Fitting a nanobody to a helix and a strand edge

A helix lying beside an exposed beta strand poses a mixed chemical problem. Its hydrophobic side chains offer a surface to cover, while the strand edge and nearby loops carry polar groups that need new hydrogen-bond partners once water is displaced. Here that site belongs to a short chain dehydrogenase-like proteobacteria domain-containing protein from Sphingomonas, and the binder is a nanobody. All structures and effects described are predictions from a structural model, plausible but untested by experiment.

Target sequence: MRLTLEPGDDIAALVRAGAGESLVVVIPSMLDSLAMAQARASIGPLAIERSPATRVNAIVLVEGAASAHVDAAVNFLEQAQSTTGQVIEILPR

Starting nanobody: QVQLQESGGGLVQAGGSLRLSCAVSGITISDFAMYWYRQAPGKQRELVAIISSDDFELYADSAKGRFTISRDNTKNTVYLQMDNLKPEDTAVYYCNAIIEGVEYWGQGTQVTVSS

Modelled complex:
């Protein structure tokens, strides 16, 4: 399940409400530096909380990331059954 | 039958570089995403990098800016170039593919980074 974080969202509430075996949090590039640091730091503890039934990973968007690349990254993390608690960045082309 | 075989590990000083290889048989790697993982002693296996079938690259935060995943489709081989190595990069490195929900793993190659 893809979970899109919006500015001002409570990431813990978002992840705790998520359903299924795999959650991928999409973290937008426009978060301020404090909100970004908090979002990144939350993924590990939330993955522990949801383990072992549910994997929790995040993708950090960079400016200029193509939507097709974001979709591919979400799919890769949802398929990667051995991966949880990871924060992954999409590099520019 | 799908087989993955890692090589290129070894002992290296901090700040050094290594290039890992993953030779693949039984599939055409250009059709699939390929993965690198690592596992340090007493720790869970962690993702390092992914390369898509279109050569789109994804990196874990720990690898960003220092590691580069690539592939040579003519050799059916995936690579991990590791630069500016640190003692915390010491681990067994594994390549992986996922085909129709089934995970395939290599045997791993040991990377040891001394301070």
């Amino acid at each position: 399940m893809r979970l899109t974080l919006e500015p001002g969202d409570d990431i813990a509430a978002l992840v705790r409400a998520g359903a299924g075996e795999s959650l991928v949090v999409v973290i937008p590039s426009m978060l301020d530096s404090l909100a970004m640091a908090q979002a990144r730091a939350s993924i590990g503890p939330l993955a522990i909380e949801r383990s072992p039934a549910t994997r929790v990973n995040a993708i950090v968007l960079v400016e200029g990331a193509a939507s097709a690349h974001v979709d591919a990254a979400v799919n890769f993390l949802e398929q990667a059954q051995s991966t949880t608690g990871q924060v992954i960045e999409i590099l520019p082309r | 039958q799908v087989q993955l075989q890692e090589s290129g590990g070894g002992l290296v000083q901090a700040g050094g570089s290594l290039r890992l290889s993953c030779a693949v048989s039984g599939i055409t790697i250009s059709d699939f995403a390929m993965y690198w993982y690592r596992q340090a002693p007493g720790k869970q296996r962690e993702l390092v990098a992914i390369i898509s079938s279109d050569d789109f690259e994804l990196y874990a935060d720990s690898a960003k800016g220092r590691f580069t995943i690539s592939r040579d489709n003519t050799k059916n081989t995936v690579y991990l170039q590791m630069d500016n190595l640190k003692p915390e990069d010491t681990a067994v490195y594994y390549c992986n593919a996922i085909i129709e929900g089934v995970e395939y793993w290599g045997q791993g190659t040991q990377v040891t980074v001394s301070s």

Residues are numbered sequentially along each chain, without an antibody numbering scheme. At the start, the nanobody's CDR1 and CDR2 loops gather around Phe76 on the target helix, CDR2 also pairs with the target strand at Glu89, and CDR3 reaches the target loop around Gln81. Each variant is compared with the parent, the best design up to that point.

E103Y, in CDR3, is predicted to be severely damaging. Glu103 rests against the target's Gln81 and hydrogen-bonds to its backbone and to Ser82, whereas the tyrosine variant cannot be placed reliably on the target. A bulky phenol is probably a poor substitute for a carboxylate at this polar loop.

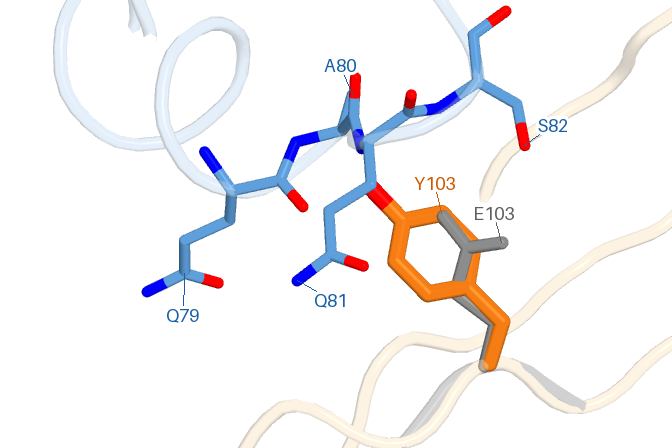
E103Y laid onto the parent's pose near Gln81 and Ser82, with the old side chain gray, the new one orange and target residues blue. These views use one predicted model apiece and draw its polar contacts as dashes; the text follows the consensus of the predictions, so the two can differ.

Y59W, in CDR2, is predicted to stabilize the complex and is carried forward. Both residues make a backbone hydrogen bond with the target's Glu89 and lie against Leu91. The partners are unchanged, but the larger indole may cover the leucine more fully.

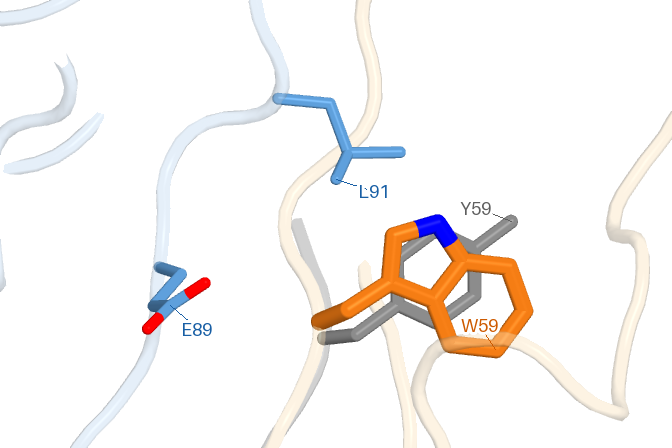
Y59W beside target Glu89 and Leu91.

W59I underperforms the new parent by a wide margin in silico. Isoleucine keeps the same partners, and the binder's Leu47 even gains contact with target Thr83 and Ile88. The contacts do not explain the drop, though a flat ring may suit Leu91 better than a branched chain does.

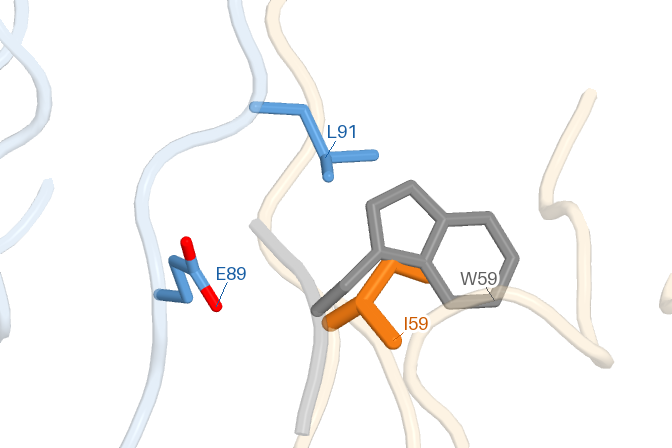
W59I beside target Glu89 and Leu91.

For F56Y, in CDR2, the predicted effect is negative. The parent's Phe56 sits against His69, Ala72 and Phe76 on the target helix. Tyrosine keeps His69 but trades the others for Ile90, while the binder's Gly101 gains a backbone hydrogen bond to target Gln81. Accommodating the hydroxyl may pull the ring away from a better seat.

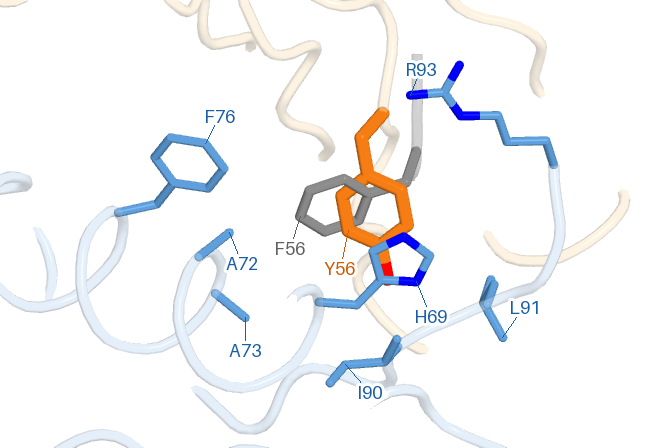
F56Y among target His69, Ala72, Phe76 and Ile90.

F56N is predicted to destabilize the complex greatly. The ring that lay along the helix is gone, and no dependable binding arrangement emerges. Together with the tyrosine result, this suggests that the position prefers a large, wholly nonpolar side chain.

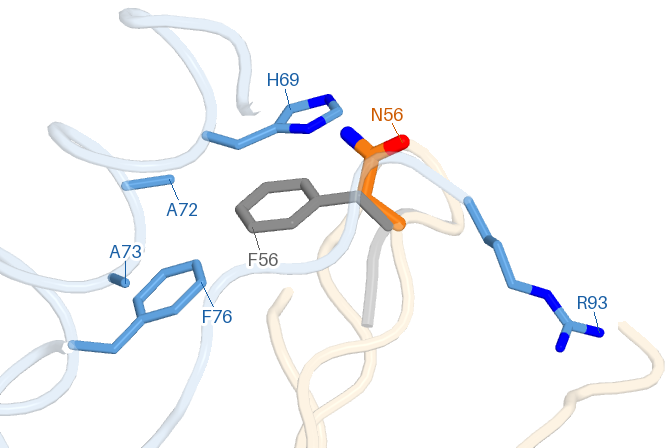
F56N near target His69, Ala72 and Phe76.

D55P, also in CDR2, underperforms in silico. The backbone of Asp55 hydrogen-bonds to the target's Arg93, but proline holds no lasting contact. Its rigid ring may reshape the turn, at a cost that a new contact between binder Leu47 and target Thr83 does not repay.

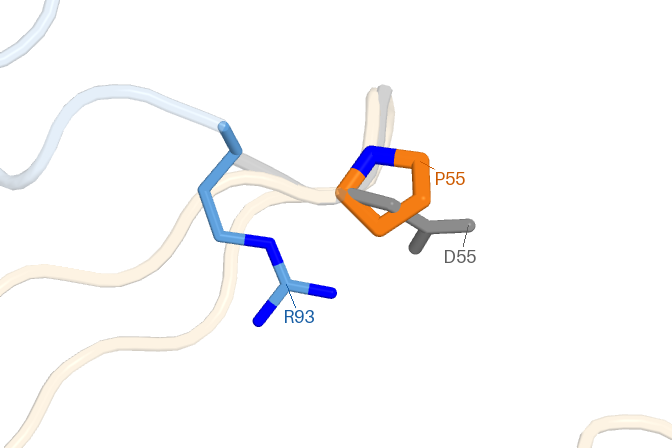
D55P beside target Arg93.

I50L is predicted to be damaging. Either isomer at this CDR2 position touches the target's Phe76, and the variant adds contact between binder Leu47 and target Ile88. No lost partner accounts for the result, so the cause may lie in where the side chain branches.

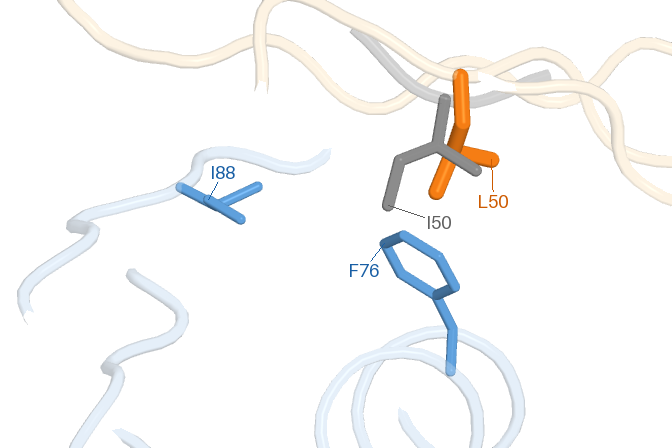
I50L near target Phe76 and Ile88.

The predicted effect of S52H is negative. Histidine meets the target's Phe76 just as serine does, but its CDR2 neighbor Leu58 loses touch with that ring. The larger side chain may crowd an already busy spot.

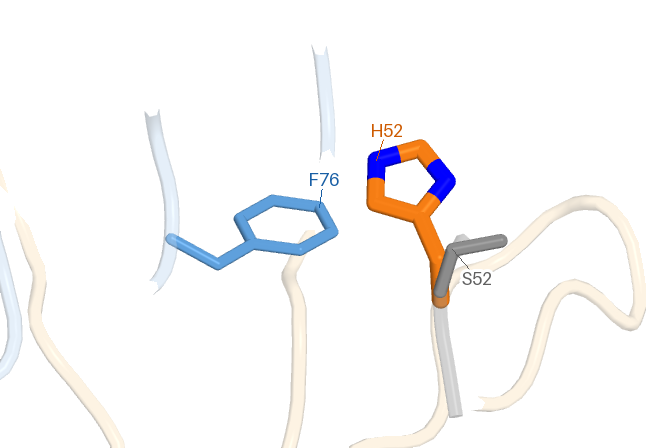
S52H beside target Phe76.

Y35E, in CDR1, is predicted to be tolerated, with no clear change, so the parent stays. Tyr35 hydrogen-bonds to the backbone of target Phe76, whereas glutamate simply leans on that residue. The binder's Ala33, Ser52 and Leu58 leave Phe76, its Ile98 arrives there, and its Leu47 gains a backbone hydrogen bond to target Gln86. These shifts may roughly cancel.

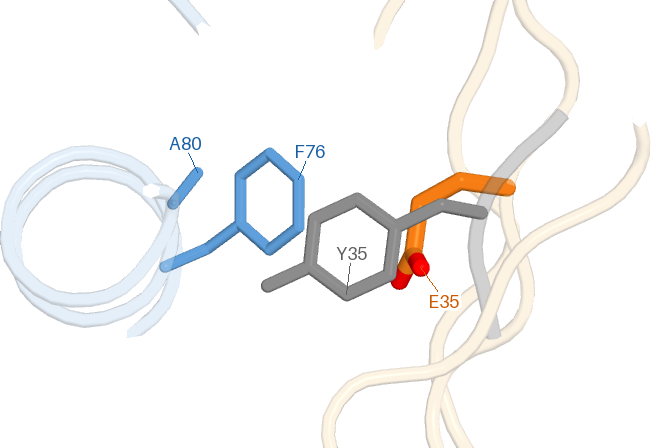
Y35E near target Phe76 and Ala80.

Y35A outperforms the parent in silico and joins Y59W. Alanine also swaps the hydrogen bond for packing against target Phe76, and the binder's Ser52 and Leu58 again leave that ring. In the framework, Tyr37 now rests on target Thr83, and Leu47 gains packing and a backbone hydrogen bond with target Gln86. Removing tyrosine may let the framework settle closer, a benefit that glutamate could offset by putting charge beside a hydrophobic ring.

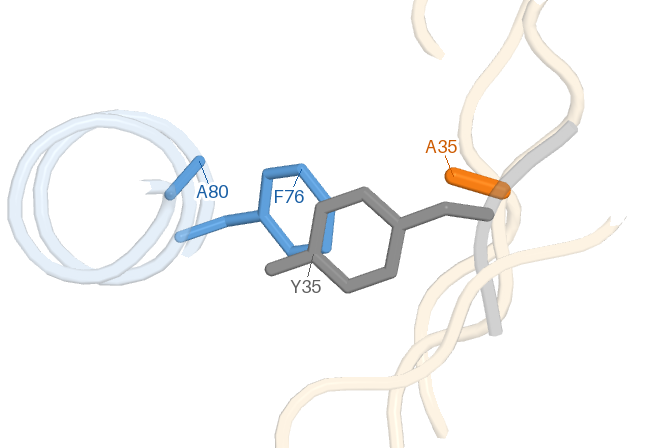
Y35A near target Phe76 and Ala80.

E57D, in CDR2, is predicted to be about neutral and is not kept. The shorter acid preserves the salt bridge to the target's Arg93 and lies against it, but loses the backbone pairing with Leu91. A backbone hydrogen bond from binder Gly101 to target Gln79 also disappears. The contact with the arginine may make up for these losses.

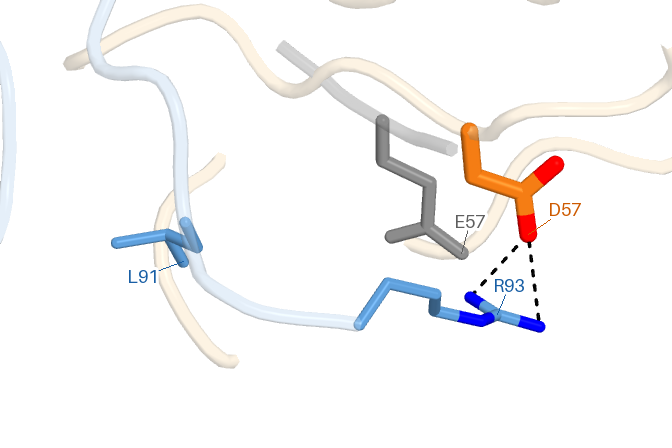
E57D beside target Leu91 and Arg93.

A33F, in CDR1, is predicted to be advantageous, making the parent A33F+Y35A+Y59W. Alanine reaches only Phe76 on the target, while phenylalanine extends to Ala72 as well. The binder's Ala35 loses contact with Phe76, and its Asp55 gains backbone pairing with target Arg93. Broader hydrophobic coverage of the helix is a likely source of the gain.

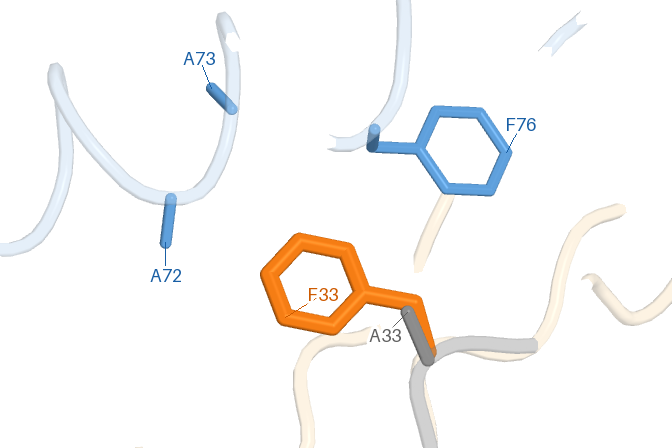
A33F near target Ala72, Ala73 and Phe76.

W59I, tried on this parent, is predicted to destabilize the complex. Once more the contacts with target Glu89 and Leu91 survive. This time the binder's Asp55 and Glu57 let go of target Arg93, although its Ala35 regains Phe76. Seeing the same direction in two backgrounds supports a preference for an aromatic ring here.

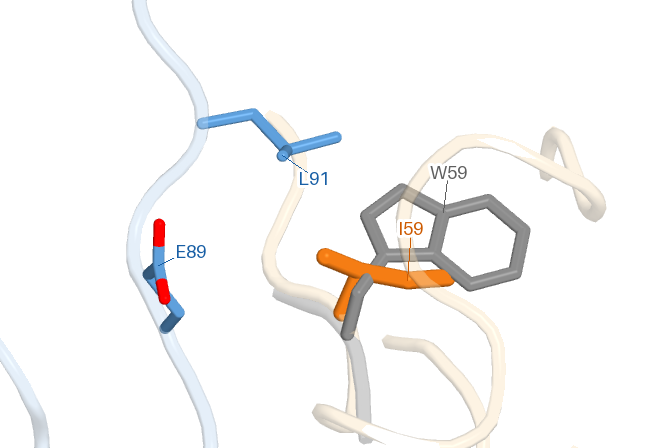
W59I in the later parent, beside target Glu89 and Leu91.

L58G, in CDR2, has a positive predicted effect and enters the parent. Leucine contacts the target's Ala73, Ile88 and Ile90, while glycine only grazes the strand from Ile88 to Ile90. Elsewhere, the binder's Ala35, Ile50 and Glu103 gain packing against target Phe76, Ile88 and Ser82 respectively, though its Asp55 and Glu57 lose their links to target Arg93. The leucine may have been a wedge that kept other parts of the surfaces from closing.

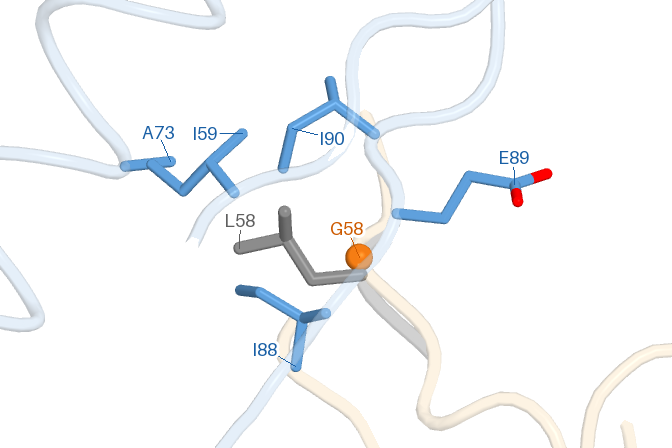
L58G near target Ala73, Ile88, Glu89 and Ile90.

E103S underperforms in silico. The parent's glutamate lies along target Ala80, Gln81 and Ser82, hydrogen-bonding to the loop backbone and the Ser82 side chain. Serine makes no persistent contact, probably because it is too short, and a salt bridge gained between binder Asp61 and target Arg40 does not rescue the variant.

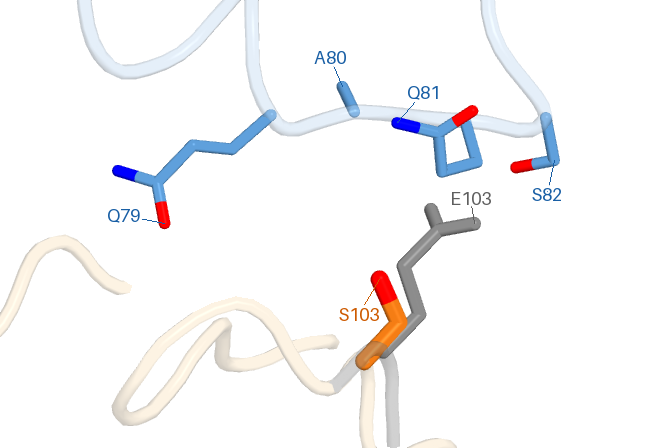
E103S near target Ala80, Gln81 and Ser82.

G58P is predicted to be highly damaging. Proline gives up even glycine's light touch on the strand. The binder's Glu57 loses its backbone pairing with target Leu91, and its Ile50 and Phe56 part from target Ile88 and Ala72 respectively. Proline's constrained backbone probably distorts the stretch of CDR2 that follows the strand edge.

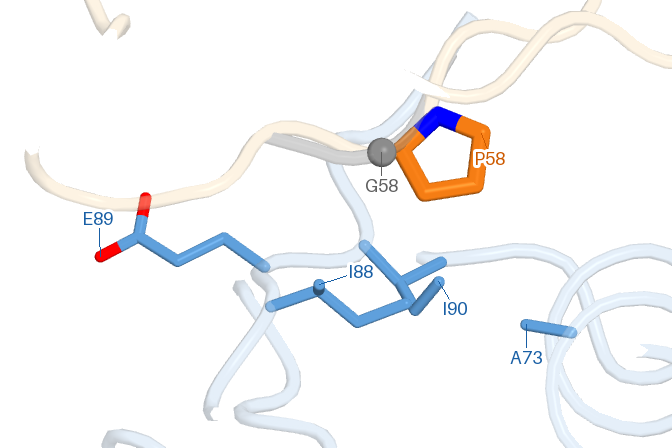
G58P near target Ala73, Ile88, Glu89 and Ile90.

The best design overall is A33F+Y35A+L58G+Y59W. It far outperforms the starting nanobody in silico, and its interface is predicted with confidence.

Final nanobody: QVQLQESGGGLVQAGGSLRLSCAVSGITISDFFMAWYRQAPGKQRELVAIISSDDFEGWADSAKGRFTISRDNTKNTVYLQMDNLKPEDTAVYYCNAIIEGVEYWGQGTQVTVSS

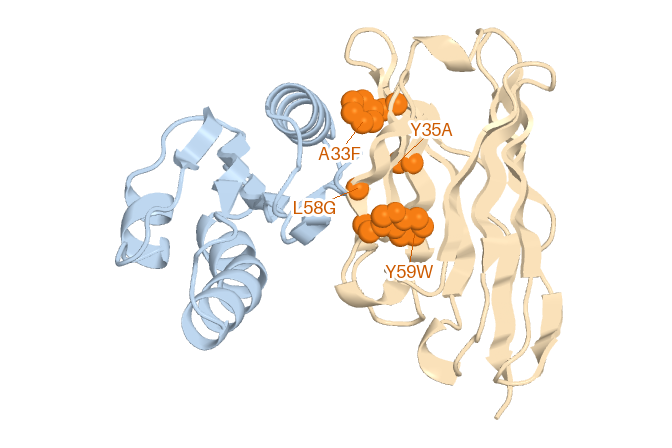
The final complex, with the target pale blue, the binder pale orange and the side chains changed by A33F+Y35A+L58G+Y59W as orange spheres.

Over the target helix, the predictions favor hydrophobic cover for His69, Ala72 and Phe76, supplied by the binder's Phe33, Phe56 and Ile50, with the unvaried Ile98 alongside. At the target strand, they favor a CDR2 that pairs its backbone with Glu89 and Leu91 and sets a broad aromatic, Trp59, against Leu91. Either acid serves at binder position 57. At the target's Gln81 and Ser82 loop, they favor the reach and hydrogen bonding of the binder's Glu103.

Between these anchors the predictions favor small binder residues, alanine at 35 and glycine at 58, which seem to give their neighbors room to settle. The substitutions to avoid are proline at 55 or 58, a polar group at 56, histidine at 52, leucine at 50, isoleucine at 59, and tyrosine or serine at 103.